Engineer: The target is the CsgBAC operon transcriptional regulatory protein from Gammaproteobacteria, possibly just one domain of it: MLPLIELATRDLLPDSEAQLLTAKEQEIVNLVREGASNKRIALKLGISLSTVKTHMRNIFAKTDVVNRTELVAGGFLAHG

The starting binder is an antibody Fv: VH: EVQLVESGGGLVQPGGSLRLSCAASGFTVDDYTIHWVRQAPGKGLEWVASIDLDEDVTSYADSVKGRFTISADTSKNTAYLQMNSLRAEDTAVYYCARLMSNAFAYWGQGTLVTVSS VL: DIQMTQSPSSLSASVGDRVTITCRASQSIIYALAWYQQKPGKAPKLLIYSASSLQSGVPSRFSGSRSGTDFTLTISSLQPEDFATYYCQQGYSNPFTFGQGTKVEIK

In silico complex, binder last:
Amino acid sequence: MLPLIELATRDLLPDSEAQLLTAKEQEIVNLVREGASNKRIALKLGISLSTVKTHMRNIFAKTDVVNRTELVAGGFLAHG
Amino acid sequence: EVQLVESGGGLVQPGGSLRLSCAASGFTVDDYTIHWVRQAPGKGLEWVASIDLDEDVTSYADSVKGRFTISADTSKNTAYLQMNSLRAEDTAVYYCARLMSNAFAYWGQGTLVTVSS
Amino acid sequence: DIQMTQSPSSLSASVGDRVTITCRASQSIIYALAWYQQKPGKAPKLLIYSASSLQSGVPSRFSGSRSGTDFTLTISSLQPEDFATYYCQQGYSNPFTFGQGTKVEIK
């Protein structure tokens, strides 16, 4: 039978890696908050659409969301 | 500066059809999702439909599914709401809008649709 | 769908009064709440997004706060131009939904 200590340590472990967005990823999140499409983000940042989609997938994984609406609703970098 | 201008509202009989337009300026309609939000006279606000041209996705409120079709023409920088099989409860001012931070930061001035015998 | 319950439905106040309007979500929406002001014949105007962030050009007498699923719009000192109807809106999940509105009238 697993003790309550395991639940407490679970809460302590994920923060450092799950919360680290790269500078590029942060730029993308800011544009997502503005409502920009992936195409608009690609044009604004001078990168390919496929590169934006790859960054979006990584951002979703790091922030534990499944779509843009959840990413913005969570207020990841505006509210913590 | 971002501007949205609705047009095409008017009086129509139940069962009729009407097409609304939303002319955008200050941005292109394929760079941002366009939304329609309506307000019945003396009532609150109801989200109706959205179009994301980048992902080629449209969404509709349950109250309008199967009757309304949202579309856009990038060459005219304009979104459209085709409304078919209109009912009295569709009577409202129809706004087009654009989001920021999951809030409607940009609105047109609205166009009135009246569905009445 | 997430239900947004707004209260009161109307209130009367005088210029200079502190006014509070509340909005309760039927489930957690984290901080994904917006407040709008609407005057007769006009489109809604965004005041507050993300529960407490002030939209550009909105006077600082407007503020928003959150306690769990309860959200509050505060007008610290009511001005003549603030007599209007106010709406909350959740931006947590589709479809985005609105409160029923609060009409602020001259006492």

How does it sit?

Analyst: Every structure and binding effect here is computed, not measured. Numbering runs sequentially along each chain; H: and L: mark the binder's heavy and light chains, and unprefixed residues are the target's.

The heavy chain covers a target loop and the start of the next helix. H:Tyr32 lies against Gly35 and Ala36, H:Asp30 and H:Asp31 hydrogen-bond to Ser37, and H:Asp30 forms a salt bridge with Lys39. H:Asp54 and H:Glu55 hydrogen-bond to Asn38. CDR-H3 reaches Arg33, Thr69 and Val72, while L:Ala32 meets Ala73 and L:Phe96 meets Thr69.

Engineer: What does H:Tyr32→Arg/H:Asn102→Asp do?

Analyst: The tyrosine covers Gly35 and Ala36; the asparagine hydrogen-bonds to the Thr69 backbone and rests against Val72. The modelled interface deteriorates sharply, and the mutant cannot be placed reliably. Losing aromatic packing or a hydrogen-bond donor could be responsible, but the two swaps cannot be separated.

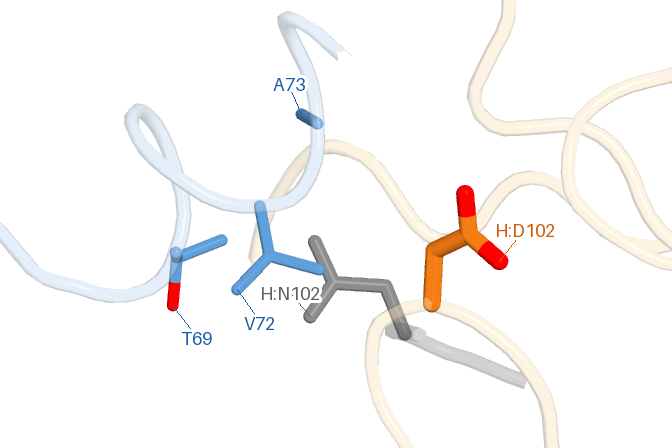
H:Asn102→Asp overlaid on the earlier pose, with the old side chain gray, the new one orange, and target residues Thr69, Val72 and Ala73 blue. Throughout, dashed lines are the polar contacts of just the one model drawn; the description keeps to bonds found in a majority of the models.

Engineer: And L:Asn94→Trp?

Analyst: This CDR-L3 asparagine only grazes Thr69. The swap is expected to help, and the mutant becomes the incumbent, the design that later swaps build on. Tryptophan both packs against Thr69 and hydrogen-bonds to it, while L:Ile30 gains contact with Gly74. The larger ring probably fills space that asparagine leaves open.

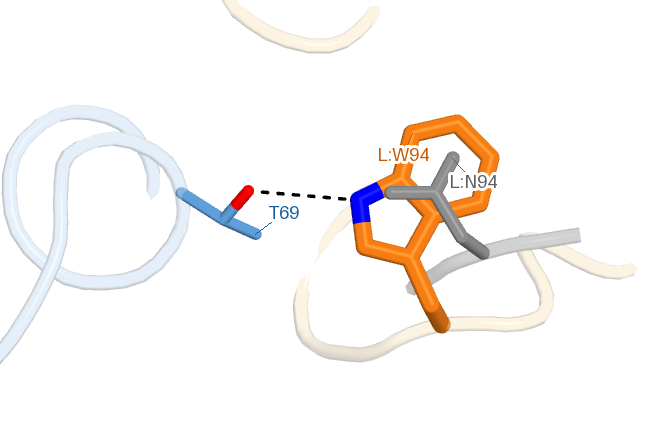
L:Asn94→Trp beside target Thr69.

Engineer: What about H:Asn102→Arg?

Analyst: That replaces the amide touching Thr69 and Val72, this time alone. It is expected to hurt badly. No dependable pose emerges. Arginine can also donate hydrogen bonds, so its length or charge is the likelier problem.

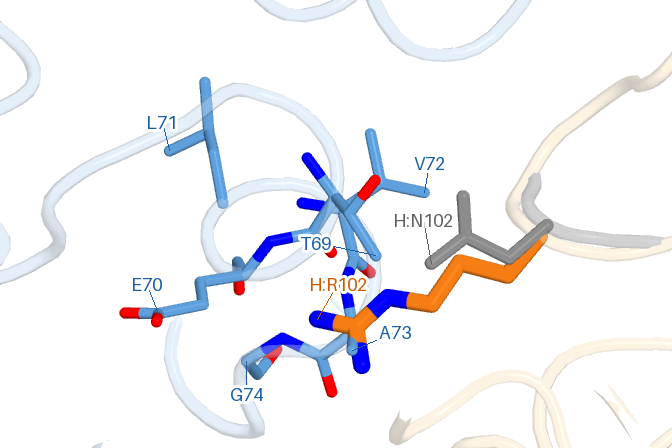
H:Asn102→Arg overlaid on the earlier pose, with target Thr69 through Gly74.

Engineer: How does H:Asp54→Tyr fare?

Analyst: The CDR-H2 aspartate sits against Ser37 and hydrogen-bonds to the Asn38 backbone. With tyrosine, the modelled interface deteriorates greatly. The ring lies against Lys39 and Leu49 instead, and H:Asp30 and H:Asp31 gain contacts with Lys39. These apparently cannot replace a short carboxylate engaging the backbone where a helix begins.

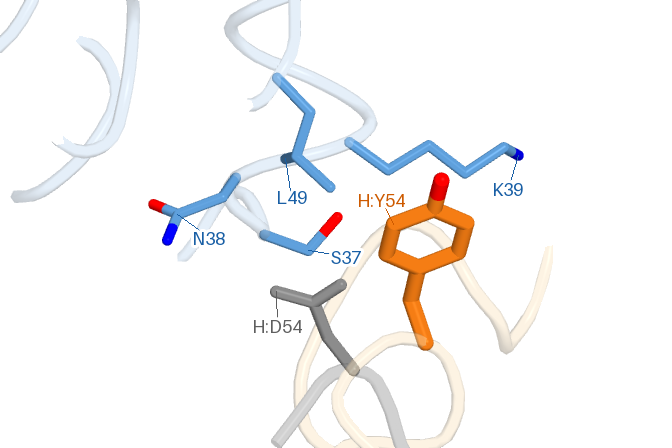
H:Asp54→Tyr with target Ser37, Asn38, Lys39 and Leu49.

Engineer: Take H:Asn102→Ile/L:Tyr31→His.

Analyst: The asparagine holds Thr69 and Val72, while the CDR-L1 tyrosine just brushes Gly75. The pair is expected to hurt severely, leaving no trustworthy pose. Isoleucine cannot make the side-chain hydrogen bond, a plausible cause, though histidine may contribute.

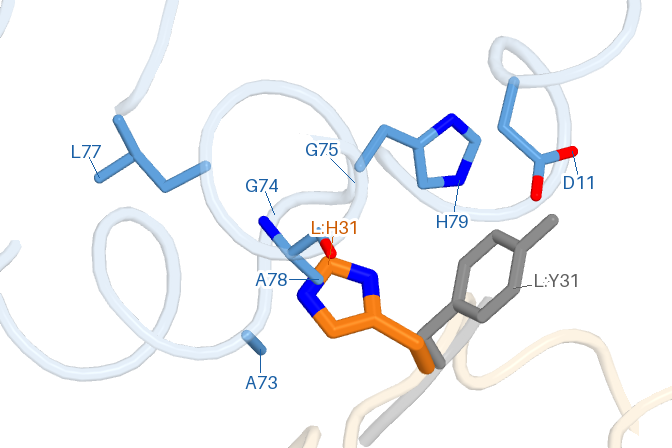
L:Tyr31→His overlaid on the earlier pose, with target residues including Asp11, Gly75 and His79.

Engineer: What happens with L:Ile30→Glu?

Analyst: In the incumbent, this isoleucine rests on Gly74. The modelled interface deteriorates. Glutamate only skims Ala73 and Gly74, although H:Met100 picks up contact with Glu34. A charged group probably suits these small, uncharged residues less well than a hydrocarbon does.

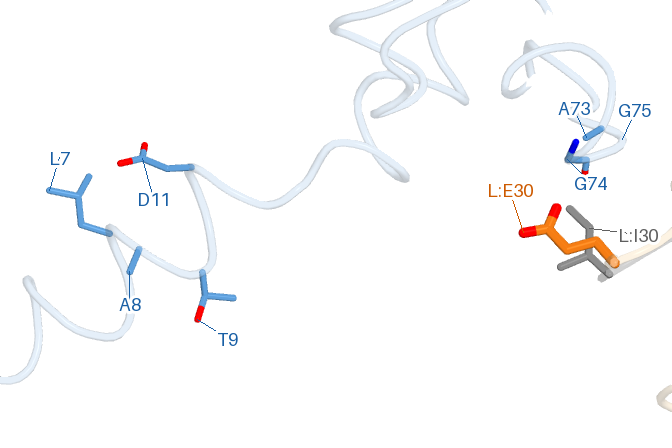
L:Ile30→Glu with target residues including Asp11, Ala73 and Gly74.

Engineer: And H:Ser101→Tyr?

Analyst: This CDR-H3 serine makes a backbone-to-backbone hydrogen bond with Arg33. The modelled interface improves, so the swap joins L:Trp94 in the incumbent. Tyrosine keeps the bond and adds packing against Arg33, likely because a flat ring complements arginine's long side chain. Elsewhere, H:Met100 settles against Glu34, and the H:Glu55 bond to Asn38 seen at the start reappears.

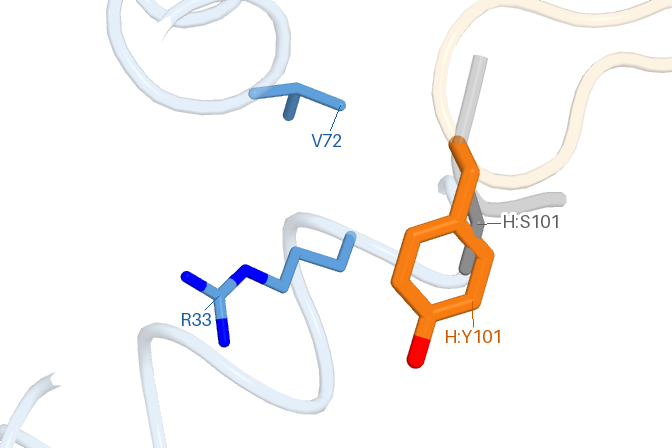
H:Ser101→Tyr with target Arg33 and Val72.

Engineer: What does L:Tyr92→Glu give?

Analyst: The CDR-L3 tyrosine has only glancing contact with Thr69 and Ala73. Replacing it is expected to hurt a great deal. Glutamate brushes the same residues plus Arg10, so the contacts do not explain the loss. The ring might support the binder's own loop.

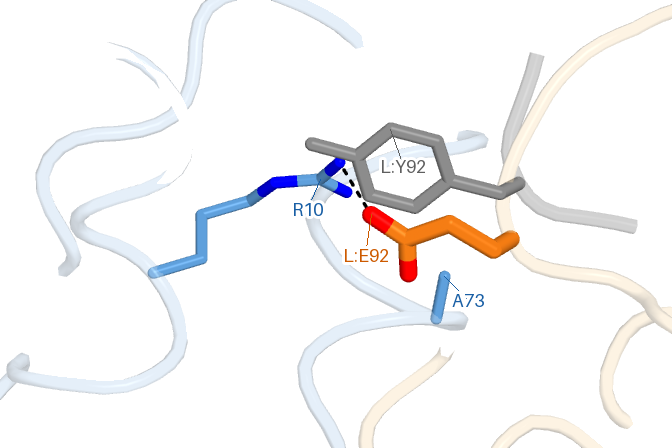
L:Tyr92→Glu with target Arg10 and Ala73.

Engineer: How about H:Met100→Asp?

Analyst: The methionine now lies against Glu34. Here the modelled interface deteriorates steeply, and the binder's placement becomes uncertain. Putting one carboxylate beside another may cause repulsion, on top of losing methionine's packing.

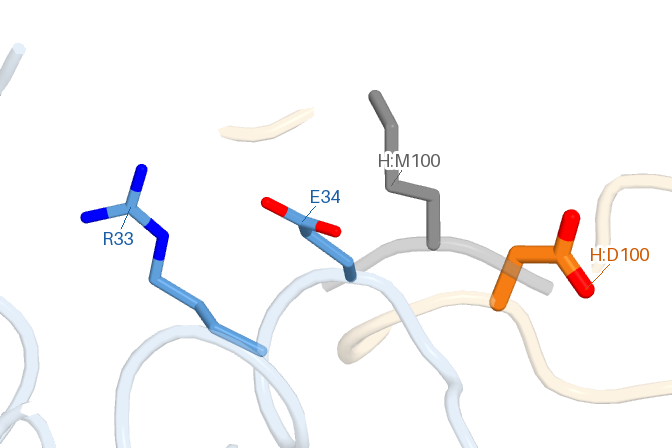
H:Met100→Asp with target Arg33 and Glu34.

Engineer: And H:Met100→Pro?

Analyst: Starting from the same Glu34 contact, this swap is expected to hurt heavily. Proline still meets Glu34, while L:Tyr31 gains packing with His79 and L:Tyr92 with Ala73, so contacts alone give no explanation. Proline may strain the CDR-H3 backbone; both mutants fit a preference for a flexible, uncharged residue here.

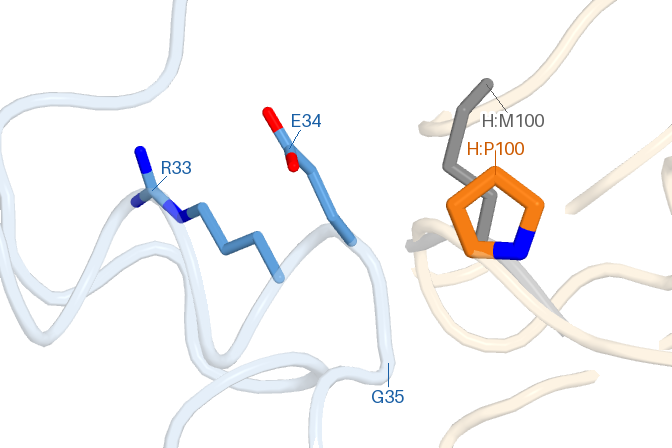
H:Met100→Pro with target Arg33, Glu34 and Gly35.

Engineer: What comes of H:Leu53→Pro/H:Leu99→Val?

Analyst: H:Leu53 has no consistent target contact, and H:Leu99 only grazes Glu34 and Gly35. The modelled interface improves, and both swaps enter the incumbent. The proline's backbone hydrogen-bonds to Lys39, valine stays as peripheral as leucine, and H:Glu55 trades its Asn38 bond for a salt bridge with Lys53. Proline may set CDR-H2 in a favorable shape, but neither swap can be credited alone.

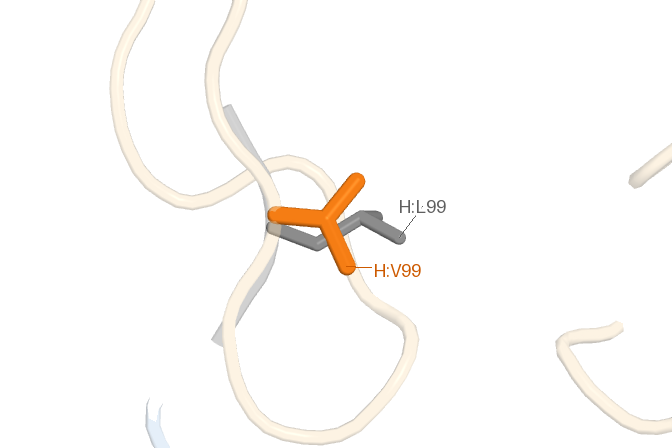
H:Leu99→Val, with no target residue near enough to draw.

Engineer: What about H:Asp54→Asn/H:Asn102→Asp?

Analyst: H:Asp54 now nestles against Ser37 and Asn38 and bonds to the backbones of Asn38 and Lys39. H:Asn102 still holds Thr69 and Val72. The exchange is expected to hurt badly, and no reliable pose results. Shapes hardly change, which points to charge or hydrogen bonding: position 54 probably accepts bonds from backbone NH groups, while position 102 probably donates to a carbonyl. Either swap could dominate.

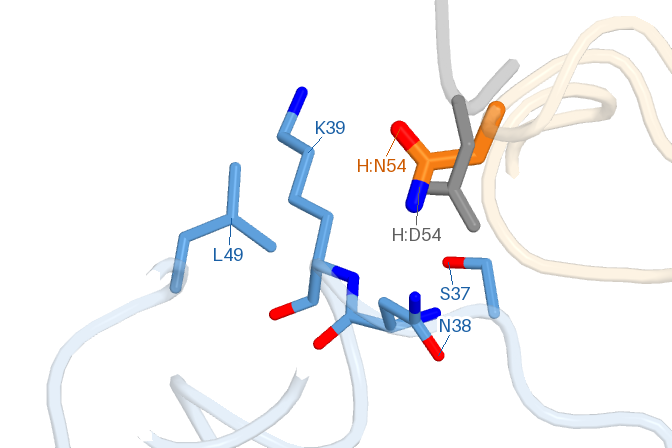
H:Asp54→Asn with target Ser37, Asn38, Lys39 and Leu49.

Engineer: How does H:Tyr101→Arg do?

Analyst: The tyrosine has both packing and a backbone bond with Arg33. With arginine, the modelled interface deteriorates. Both contacts persist, but two positive charges now sit close together and probably repel. L:Ile30 also loses touch with Gly74.

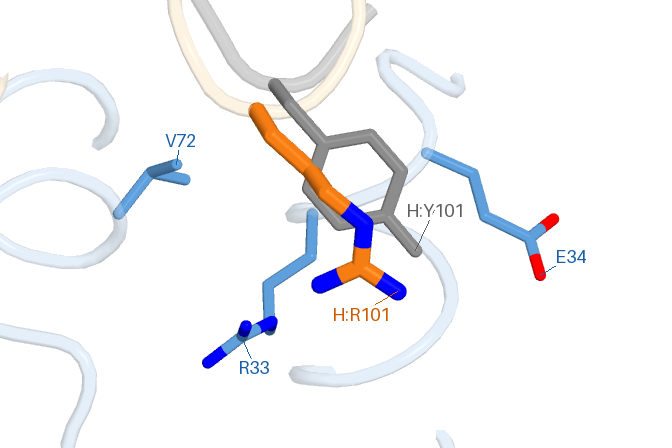
H:Tyr101→Arg with target Arg33, Glu34 and Val72.

Engineer: And H:Val99→Tyr/L:Ser53→Asp?

Analyst: The valine skims Glu34 and Gly35, and the CDR-L2 serine makes no lasting target contact. Together the swaps are expected to hurt greatly. Neither new residue engages the target any further; L:Tyr92 gains packing with Ala73, but H:Pro53 loses its Lys39 bond. A bulky tyrosine might displace neighboring loops, though the added charge cannot be ruled out.

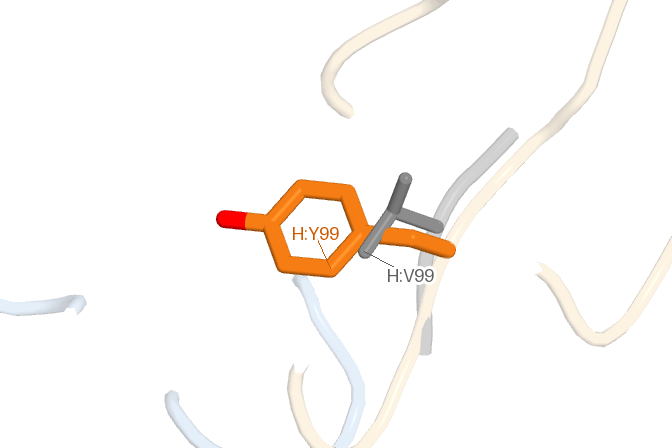
H:Val99→Tyr, with no target residue within drawing range.

Engineer: What does H:Tyr101→Leu do?

Analyst: It replaces the ring lying against Arg33, and the modelled interface deteriorates. Leucine retains the backbone bond and the packing, so the contacts show no obvious cause. Since tyrosine outperforms serine, arginine and leucine, an aromatic face may be what suits Arg33.

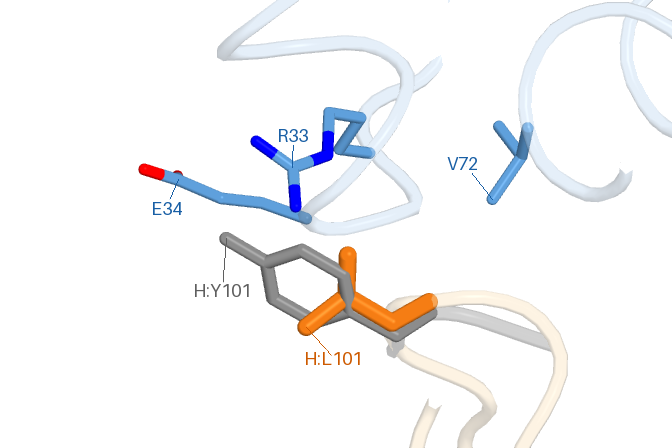
H:Tyr101→Leu with target Arg33, Glu34 and Val72.

Engineer: Which design comes out best overall?

Analyst: The incumbent carrying H:Leu53→Pro/H:Leu99→Val/H:Ser101→Tyr/L:Asn94→Trp. Its modelled interface improves greatly on the starting one and is predicted with confidence. Its sequence is: VH: EVQLVESGGGLVQPGGSLRLSCAASGFTVDDYTIHWVRQAPGKGLEWVASIDPDEDVTSYADSVKGRFTISADTSKNTAYLQMNSLRAEDTAVYYCARVMYNAFAYWGQGTLVTVSS VL: DIQMTQSPSSLSASVGDRVTITCRASQSIIYALAWYQQKPGKAPKLLIYSASSLQSGVPSRFSGSRSGTDFTLTISSLQPEDFATYYCQQGYSWPFTFGQGTKVEIK

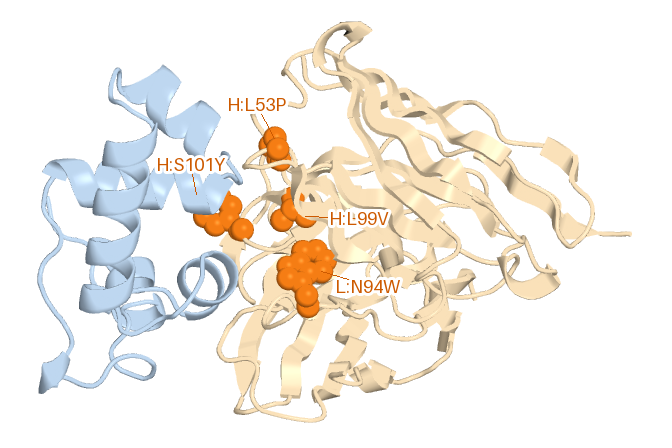
The whole final complex, with the target pale blue, the binder pale orange, and side chains that differ from the start as orange spheres.

Engineer: So what does this target want from a binder?

Analyst: The predictions favor short polar side chains matched to its exposed backbone: aspartate at H:54 for Asn38 and Lys39, and asparagine at H:102 for Thr69. H:Asp30, H:Asp31 and H:Tyr32 cover the stretch from Gly35 to Arg40, and H:Glu55 pairs with Lys53, though none is tested alone.

Around those contacts, they favor aromatic and nonpolar packing: tyrosine at H:101 against Arg33, tryptophan at L:94 against Thr69, methionine at H:100 against Glu34, and isoleucine at L:30 against Gly74. H:Pro53 and H:Val99 are favored as a pair, and L:Tyr92 is preferred to glutamate despite its faint contact.

They disfavor like charges beside Arg33 or Glu34, glutamate facing Ala73 and Gly74, proline at H:100, and bulky replacements for H:Asp54 or H:Asn102.